# Side-chain changes in a nanobody against PEP synthetase regulatory protein

Our target was PEP synthetase regulatory protein from Enterobacteriaceae.

Target sequence: MILLGVSRCGKTPTSLYLAMQFGIRAANYPFIADDMDNLTLPTSLKPLQHKLFGLTIDPERLAAIREERRENSRYASLRQCRMEVAEVEALYRKNQIPCLNSTNYSVEEIATKILDIMGLNRRMY

Starting nanobody, numbered sequentially along the chain: QLQLVESGGGLVQAGGSMRLSCAASRNEDNLSMGWHRQAPGKQRELVAKILGVGIVYADSVKGRFTISRDNTKNTVYLQMNSLKVEDTAVYYCAAIEWGNGRTYWGQGTQVTVSS

In silico complex, binder last:
């Protein structure tokens, strides 16, 4: 499984939880600006398309997380977060990538939802 | 609110075939749709699911059951061939809306396989 999403959307704690609790290998793919051009999957991901899962997050929540870690004006940070979230969500739609908004879920809930959406077995429980 | 309407269940002899249908009440592109079943005294189990470009089957039904989707009708079908008595269960249509993660269930349709 390959987790997609913007920086600070919860990819790393979710991939760790999946590995530790369910024995599921989940790699993170960090998007860069060039990856978003034309909403086309990078060539390296195309043969793996059936393994992709997208995380998204409310832009306001994303801005709040990023503000805690670095200095930004709230307006400028929110505008950037809205653009990044809109771009990644458009990529998910164009490429039929299943996704989940992480804003209101714990790491355990996110992992459980991923298993349910992807149809993976919960062998550890 | 999304509603799922199942049809096609009933009684069939072992070795027979049956086709289940599940229509969603809204035309939505962001659904993982599939089928689960629950036999008497057992937990509900996944049978088959369509997730974007991928399809998942339970091992017990591989090669016998085929899931398909008609995107123009927002309807999912389960073609069940070579039915066994062990396939007797209530079959539930399920949908998971991408993004919000909400799960919707149909009311279920009984499939009974007689020997």
């Amino acid at each position: 499984m390959i987790l997609l999403g913007v920086s600070r959307c919860g990819k790393t704690p979710t991939s760790l939880y999946l590995a530790m609790q369910f024995g599921i290998r989940a790699a993170n793919y960090p998007f860069i600006a060039d990856d978003m051009d034309n909403l086309t999957l990078p060539t390296s991901l195309k043969p793996l398309q059936h393994k992709l899962f997208g995380l998204t997050i409310d832009p306001e929540r994303l801005a709040a997380i990023r503000e805690e870690r670095r200095e930004n004006s709230r307006y400028a940070s929110l505008r950037q977060c809205r653009m990044e979230v809109a771009e990644v969500e458009a990529l998910y739609r164009k490429n039929q990538i299943p996704c989940l908004n992480s804003t209101n879920y714990s790491v355990e809930e996110i992992a459980t939802k991923i298993l349910d959406i992807m149809g993976l077995n919960r062998r550890m429980y | 609110q999304l509603q799922l309407v199942e049809s096609g269940g009933g009684l069939v002899q072992a070795g027979g075939s049956m086709r289940l249908s599940c229509a969603a009440s809204r035309n939505e592109d962001n659904l993982s749709m599939g089928w689960h079943r629950q036999a008497p005294g057992k937990q509900r189990e996944l049978v088959a699911k369509i997730l974007g470009v991928g399809i998942v089957y339970a091992d017990s039904v591989k090669g016998r059951f085929t899931i398909s989707r008609d995107n123009t009708k927002n309807t999912v079908y389960l073609q069940m061939n070579s039915l066994k008595v062990e396939d007797t269960a209530v079959y539930y249509c399920a949908a998971i809306e991408w993004g919000n993660g909400r799960t919707y269930w149909g009311q279920g349709t009984q499939v009974t396989v007689s020997s």

Every structure and binding outcome here was predicted by computation, and none was measured.

## The three binding loops

We begin in CDR3 with p.Gly99Gln, and the predicted call was far worse. The binder's Gly99 had hydrogen-bonded, backbone to backbone, with target Cys99 and Asn101. With glutamine, no reliable binding arrangement emerged. Such close pairing may have left little room for a side chain.

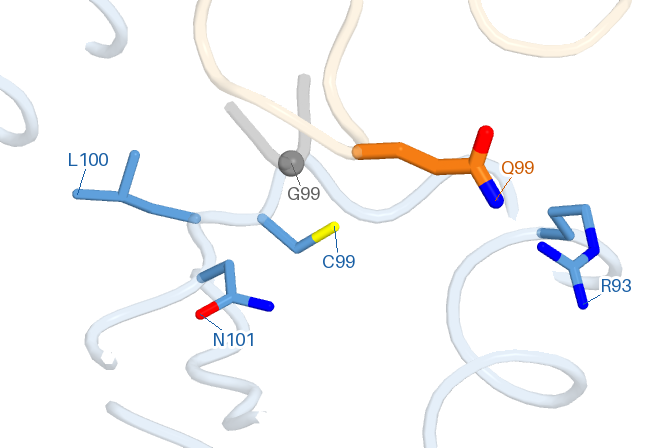
p.Gly99Gln near target Cys99, Leu100 and Asn101, with the old side chain gray, the new one orange and target residues blue. The close-ups each come from a single predicted structure, whose polar contacts are dashed; the text follows the consensus of the predictions, so the two can differ.

Against the parent sequence, our best design so far, p.Leu31Phe in CDR1 won on predicted affinity. Neither residue touched the target consistently, but neighboring binder Ser32 now rested against target Ile117 and hydrogen-bonded to its backbone. Perhaps the ring helped by positioning the loop. This change was carried forward.

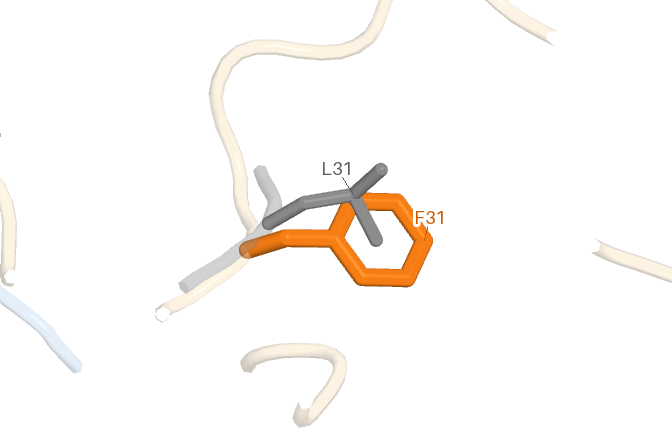
p.Leu31Phe, with no target residue close enough to draw.

In CDR2, p.Val56Ser was predicted to impair binding severely. Valine had only grazed target Met118 and Gly119, yet the serine variant could not be placed with confidence. Those faint contacts did not explain so large a loss.

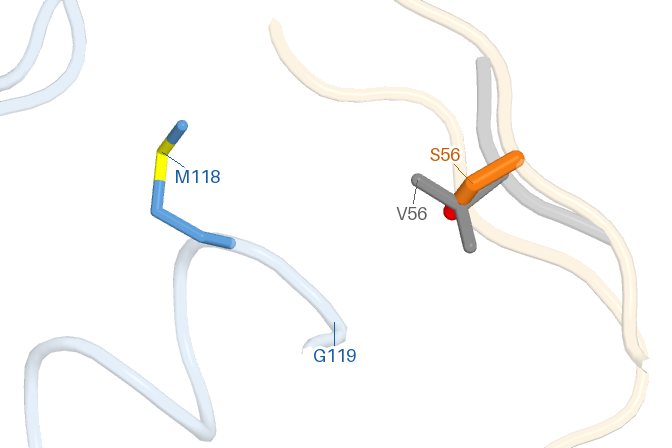
p.Val56Ser laid onto the earlier pose, beside target Met118 and Gly119.

The modelled effect of p.Leu51Ala, also in CDR2, was a large improvement. Both residues lay against target Met118, so the contacts gave no clear reason, though a smaller side chain may have let the loop settle more comfortably. Alanine joined the parent sequence.

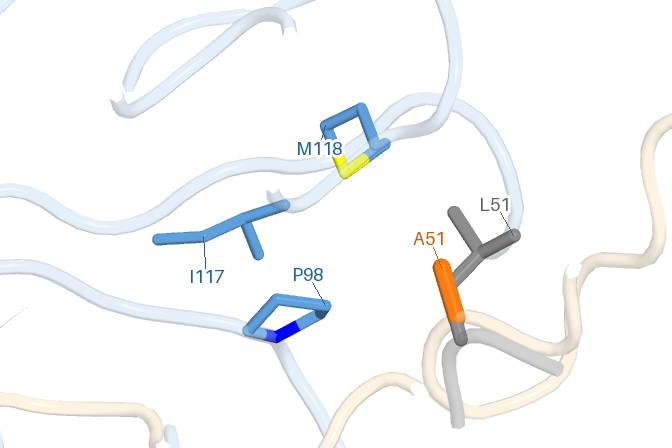
p.Leu51Ala with target Pro98, Ile117 and Met118.

The CDR3 variant p.Asn100Thr was expected to associate far less readily than the parent sequence. Asparagine's backbone had hydrogen-bonded to target Tyr105, while threonine yielded no dependable complex. Branching close to the backbone may have disfavored the loop shape behind that bond.

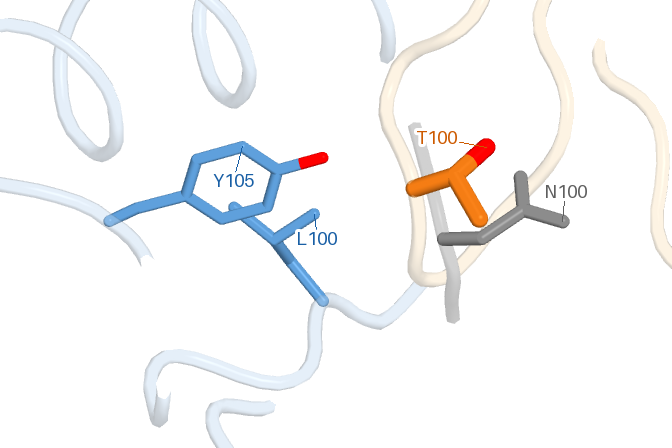
p.Asn100Thr laid onto the earlier pose, near target Leu100 and Tyr105.

## Around target residues 116 to 119

For p.Val56Ile, the computed call was about the same, and valine stayed. It now sat against target Gly119, whereas isoleucine only brushed that residue and Met118. Recall the serine: together, these variants suggested that hydrophobic character mattered more here than exact size.

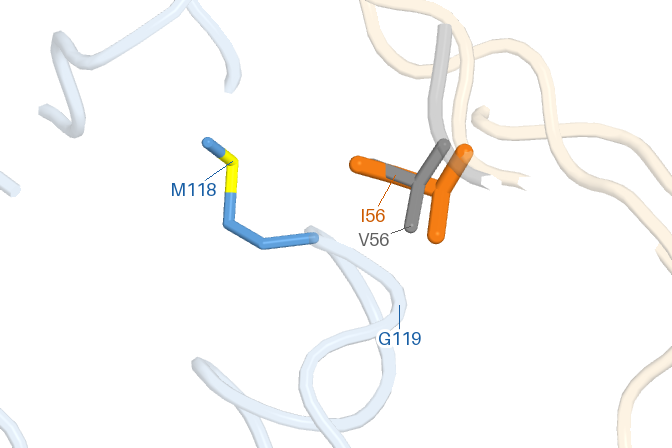
p.Val56Ile beside target Met118 and Gly119.

Against the parent sequence, p.Ile96Met in CDR3 lost on predicted affinity. Both side chains leaned on target Asp116 and Ile117. With the partners unchanged, we can only infer that flexible methionine fitted this helix less snugly than branched isoleucine.

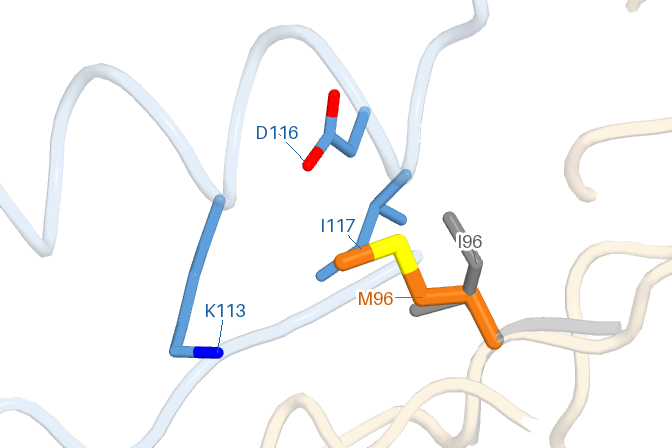
p.Ile96Met with target Lys113, Asp116 and Ile117.

In CDR2, p.Gly54Arg was predicted to improve binding. Glycine had scarcely reached target His50. Arginine lay against both His50 and Met118 and hydrogen-bonded to the latter's backbone, although binder Ala51 lost its packing on that methionine. A long stem with a hydrogen-donating tip apparently suited this spot, and arginine was kept.

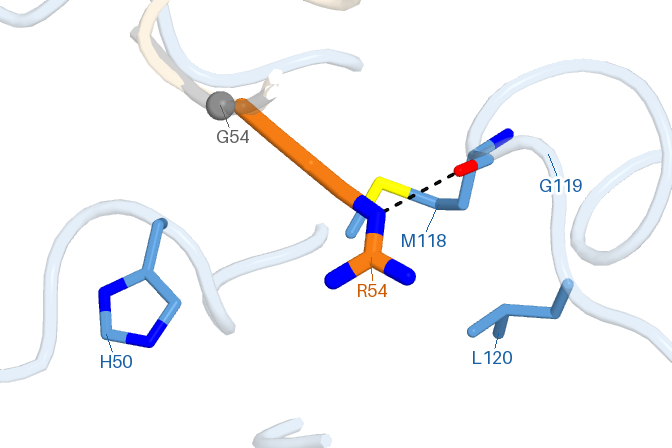
p.Gly54Arg among target His50, Met118, Gly119 and Leu120.

## Target Pro98 and the nearby helices

The computed effect of p.Gly52Leu in CDR2 was a large reduction in binding. Glycine had skimmed target Gln96 and Pro98, while leucine pressed on Pro98 and Met118. Binder Lys49 gained a salt bridge to target Asp116, and binder Ala51 and Arg54 picked up target Met118 and Leu120, respectively. But binder Leu46 and Lys49 left target Gly119, and binder Val53 left target Gln49. The added bulk seemed to shift how the nanobody sat.

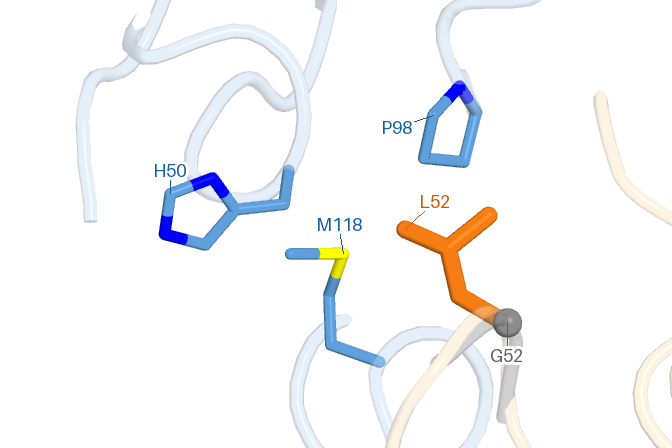
p.Gly52Leu near target His50, Pro98 and Met118, with the old binder laid onto the new pose.

With p.Gly101Arg in CDR3, the nanobody was predicted to associate much less readily. Glycine's backbone had hydrogen-bonded to target Lys113, and arginine left the binding arrangement uncertain. Crowding, lost backbone freedom or repulsion from that lysine could each have contributed.

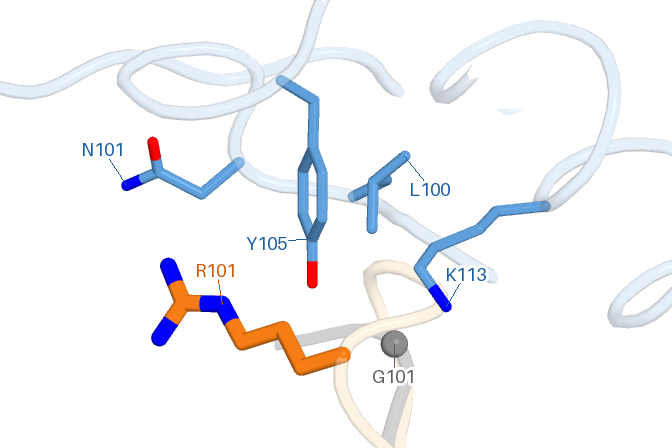
p.Gly101Arg laid onto the earlier pose, near target Asn101, Tyr105 and Lys113.

For p.Gly52Val, the predicted call was worse. Unlike glycine, valine nestled against target Pro98, Ile117 and Met118 and made a backbone hydrogen bond with Ile117. Binder Val53 gained packing and a backbone bond with target Met118, and binder Lys49 again formed its salt bridge. Yet the same contacts with target Gly119 and Gln49 vanished as with leucine. The new contacts apparently did not pay for that rearrangement.

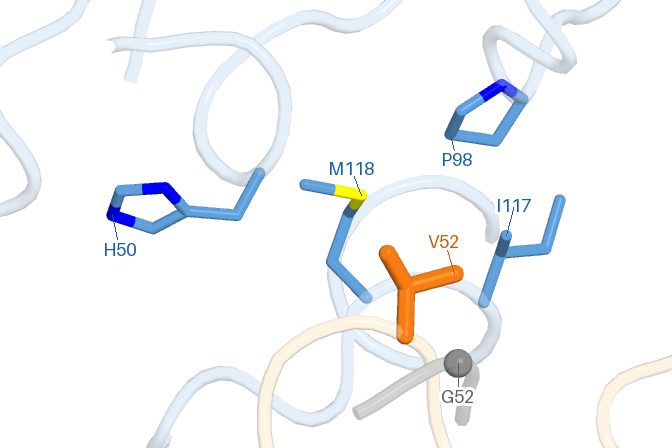
p.Gly52Val near target Pro98, Ile117 and Met118, with the old binder laid onto the new pose.

Against the parent sequence, p.Ser32His in CDR1 lost heavily on modelled affinity. Histidine still touched target Ile117 and added Pro98, but serine's bond to the Ile117 backbone was gone. Binder Trp98 traded target Gln96 and Ile97 for Glu89, and binder Arg54 left target His50. Binder Asn30 did gain a hydrogen bond to target Arg93, and binder Ala51 met target Ile117. The ring was probably too large for serine's niche.

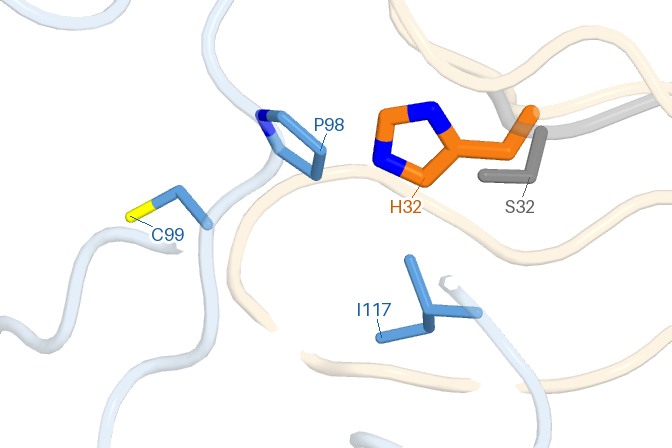
p.Ser32His with target Pro98, Cys99 and Ile117.

Next, p.Gly52Gln was predicted to impair binding. Glutamine turned glycine's light touches into a hydrogen bond to the target Gln96 backbone and packing on Pro98, and binder Trp98 reached target Ile117. However, binder Leu46, Val53 and Arg54 let go of target Gly119, Gln49 and His50, respectively. Polar and hydrophobic replacements had now both lost, suggesting a need for glycine's smallness or flexibility.

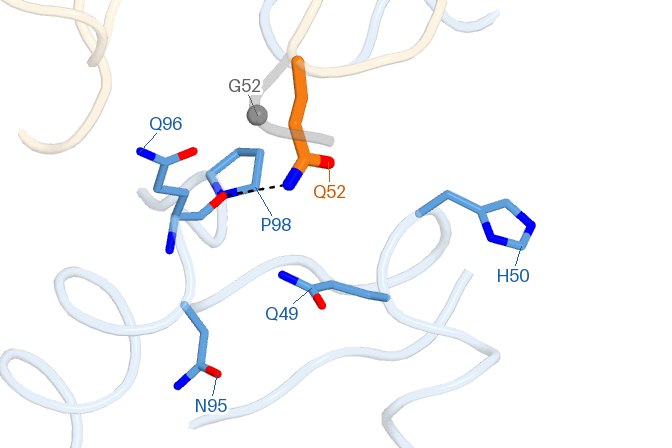
p.Gly52Gln among target Gln49, His50, Gln96 and Pro98.

## CDR2 at target His50 and Met118

The modelled effect of p.Arg54Phe was a steep reduction in binding. Phenylalanine stayed on target Met118 and reached Leu120, but gave up His50 and the hydrogen bond to the Met118 backbone. Its ring had no donor for that carbonyl, which plausibly explained part of the loss.

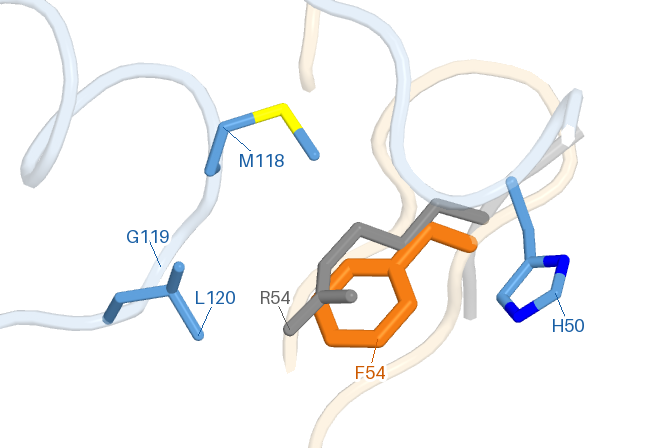
p.Arg54Phe with target His50, Met118 and Leu120.

The p.Ala51Val variant was expected to associate less readily than the parent sequence. Alanine had only brushed target Pro98, Ile117 and Met118, while valine pressed against them. Since alanine had also beaten leucine, a small side chain seemed more valuable here than extra packing.

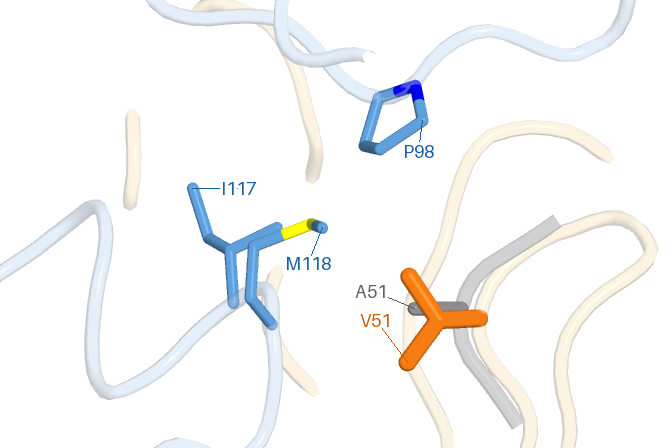
p.Ala51Val beside target Pro98, Ile117 and Met118.

For p.Arg54Leu, the computed call was worse. Leucine held on to target His50 but lost both packing and hydrogen bonding at Met118. Each hydrophobic replacement had thus done only part of arginine's job, which probably took both reach and a polar tip.

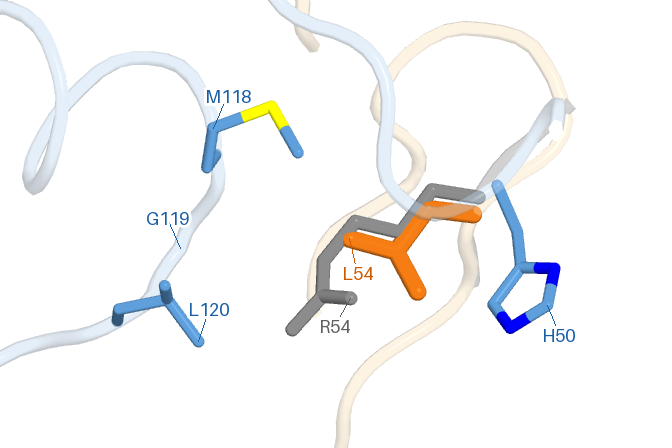
p.Arg54Leu with target His50, Met118 and Leu120.

## The target strand and its surroundings

Against the parent sequence, p.Asn100Phe lost by a wide margin on predicted affinity. The ring lay against target Leu100, Tyr105 and Lys113, but the backbone bond to Tyr105 disappeared, and binder Lys49 came off target Gly119. As with threonine, a disturbed loop shape was a plausible cause.

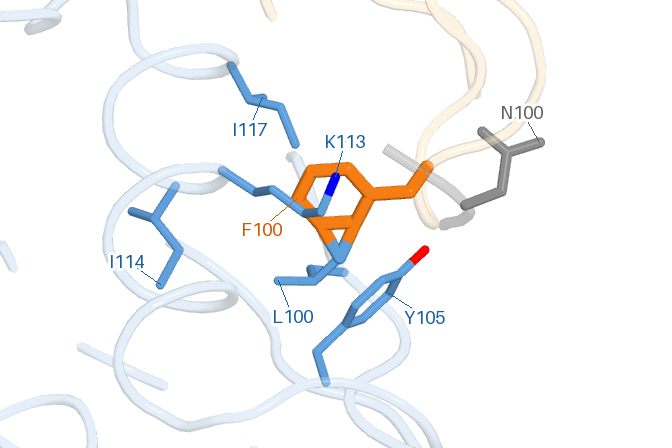
p.Asn100Phe among target Leu100, Tyr105 and Lys113.

Next door, p.Gly99Val was predicted to weaken binding. The backbone bonds with target Cys99 and Asn101 survived, and binder Trp98 even gained contact with that cysteine, so the contacts did not explain the result. Taken with glutamine, it hinted that side chains strained this stretch.

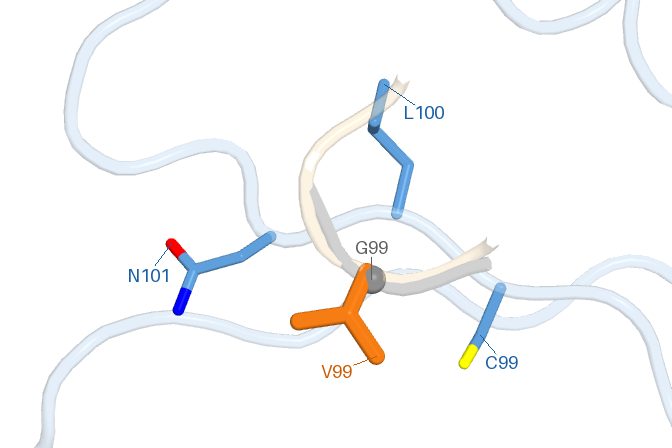
p.Gly99Val beside target Cys99, Leu100 and Asn101.

The computed effect of p.Val53Tyr in CDR2 was roughly neutral. Tyrosine preserved valine's contacts with target Gln49 and His50 and added Gln96. There seemed to be room for a ring but little reward, so valine stayed.

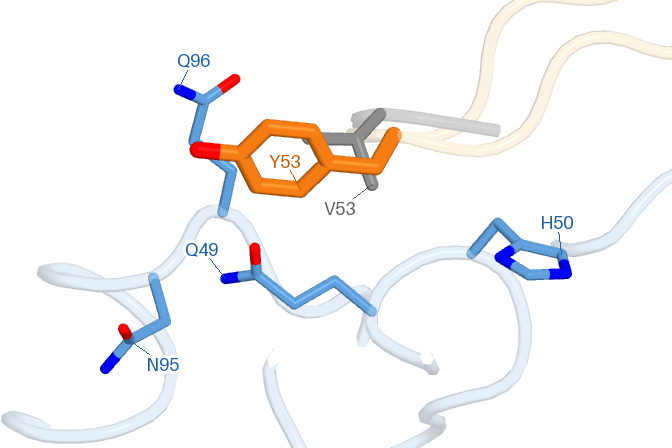
p.Val53Tyr with target Gln49, His50 and Gln96.

## The whole interface

The best design combined p.Leu31Phe/p.Leu51Ala/p.Gly54Arg and was predicted to bind far better than the starting nanobody, with a confidently modelled interface.

Final sequence: QLQLVESGGGLVQAGGSMRLSCAASRNEDNFSMGWHRQAPGKQRELVAKIAGVRIVYADSVKGRFTISRDNTKNTVYLQMNSLKVEDTAVYYCAAIEWGNGRTYWGQGTQVTVSS

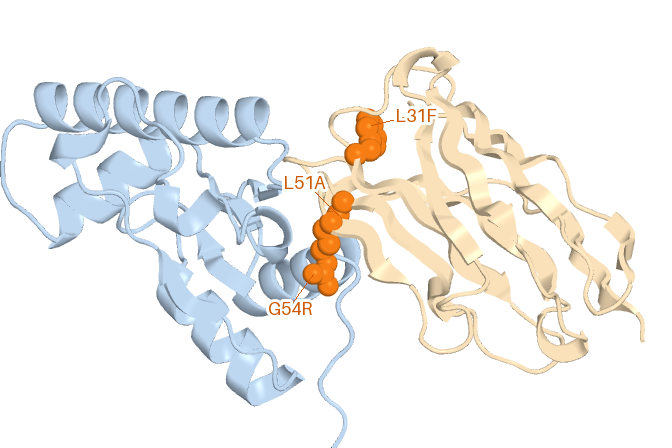
The whole final complex, with the target pale blue, the binder pale orange and side chains that differ from the start as orange spheres.

So what did this target want? In the binder's CDR3, the predictions favored Gly99, Asn100 and Gly101, whose backbones bonded to target Cys99, Asn101, Tyr105 and Lys113. Beside them, branched Ile96 covered target Asp116 and Ile117, and binder Trp98, never itself varied, covered target residues 96 to 98. In CDR1, they favored small, polar Ser32 against the target Ile117 backbone, with aromatic Phe31 apparently in support.

In CDR2, they favored very small residues at 51 and 52, a hydrophobic residue at 56, and arginine at 54 to span target His50 and Met118, while binder position 53 accepted valine or tyrosine. Binder Leu46 and Lys49, also unvaried, rested on target Gly119. The things to avoid were bulk at binder positions 32, 51, 52, 99 and 101, and trading a hydrogen bond for hydrophobic contact at 54 or 100. In these predictions, touching more of the target often failed to improve binding.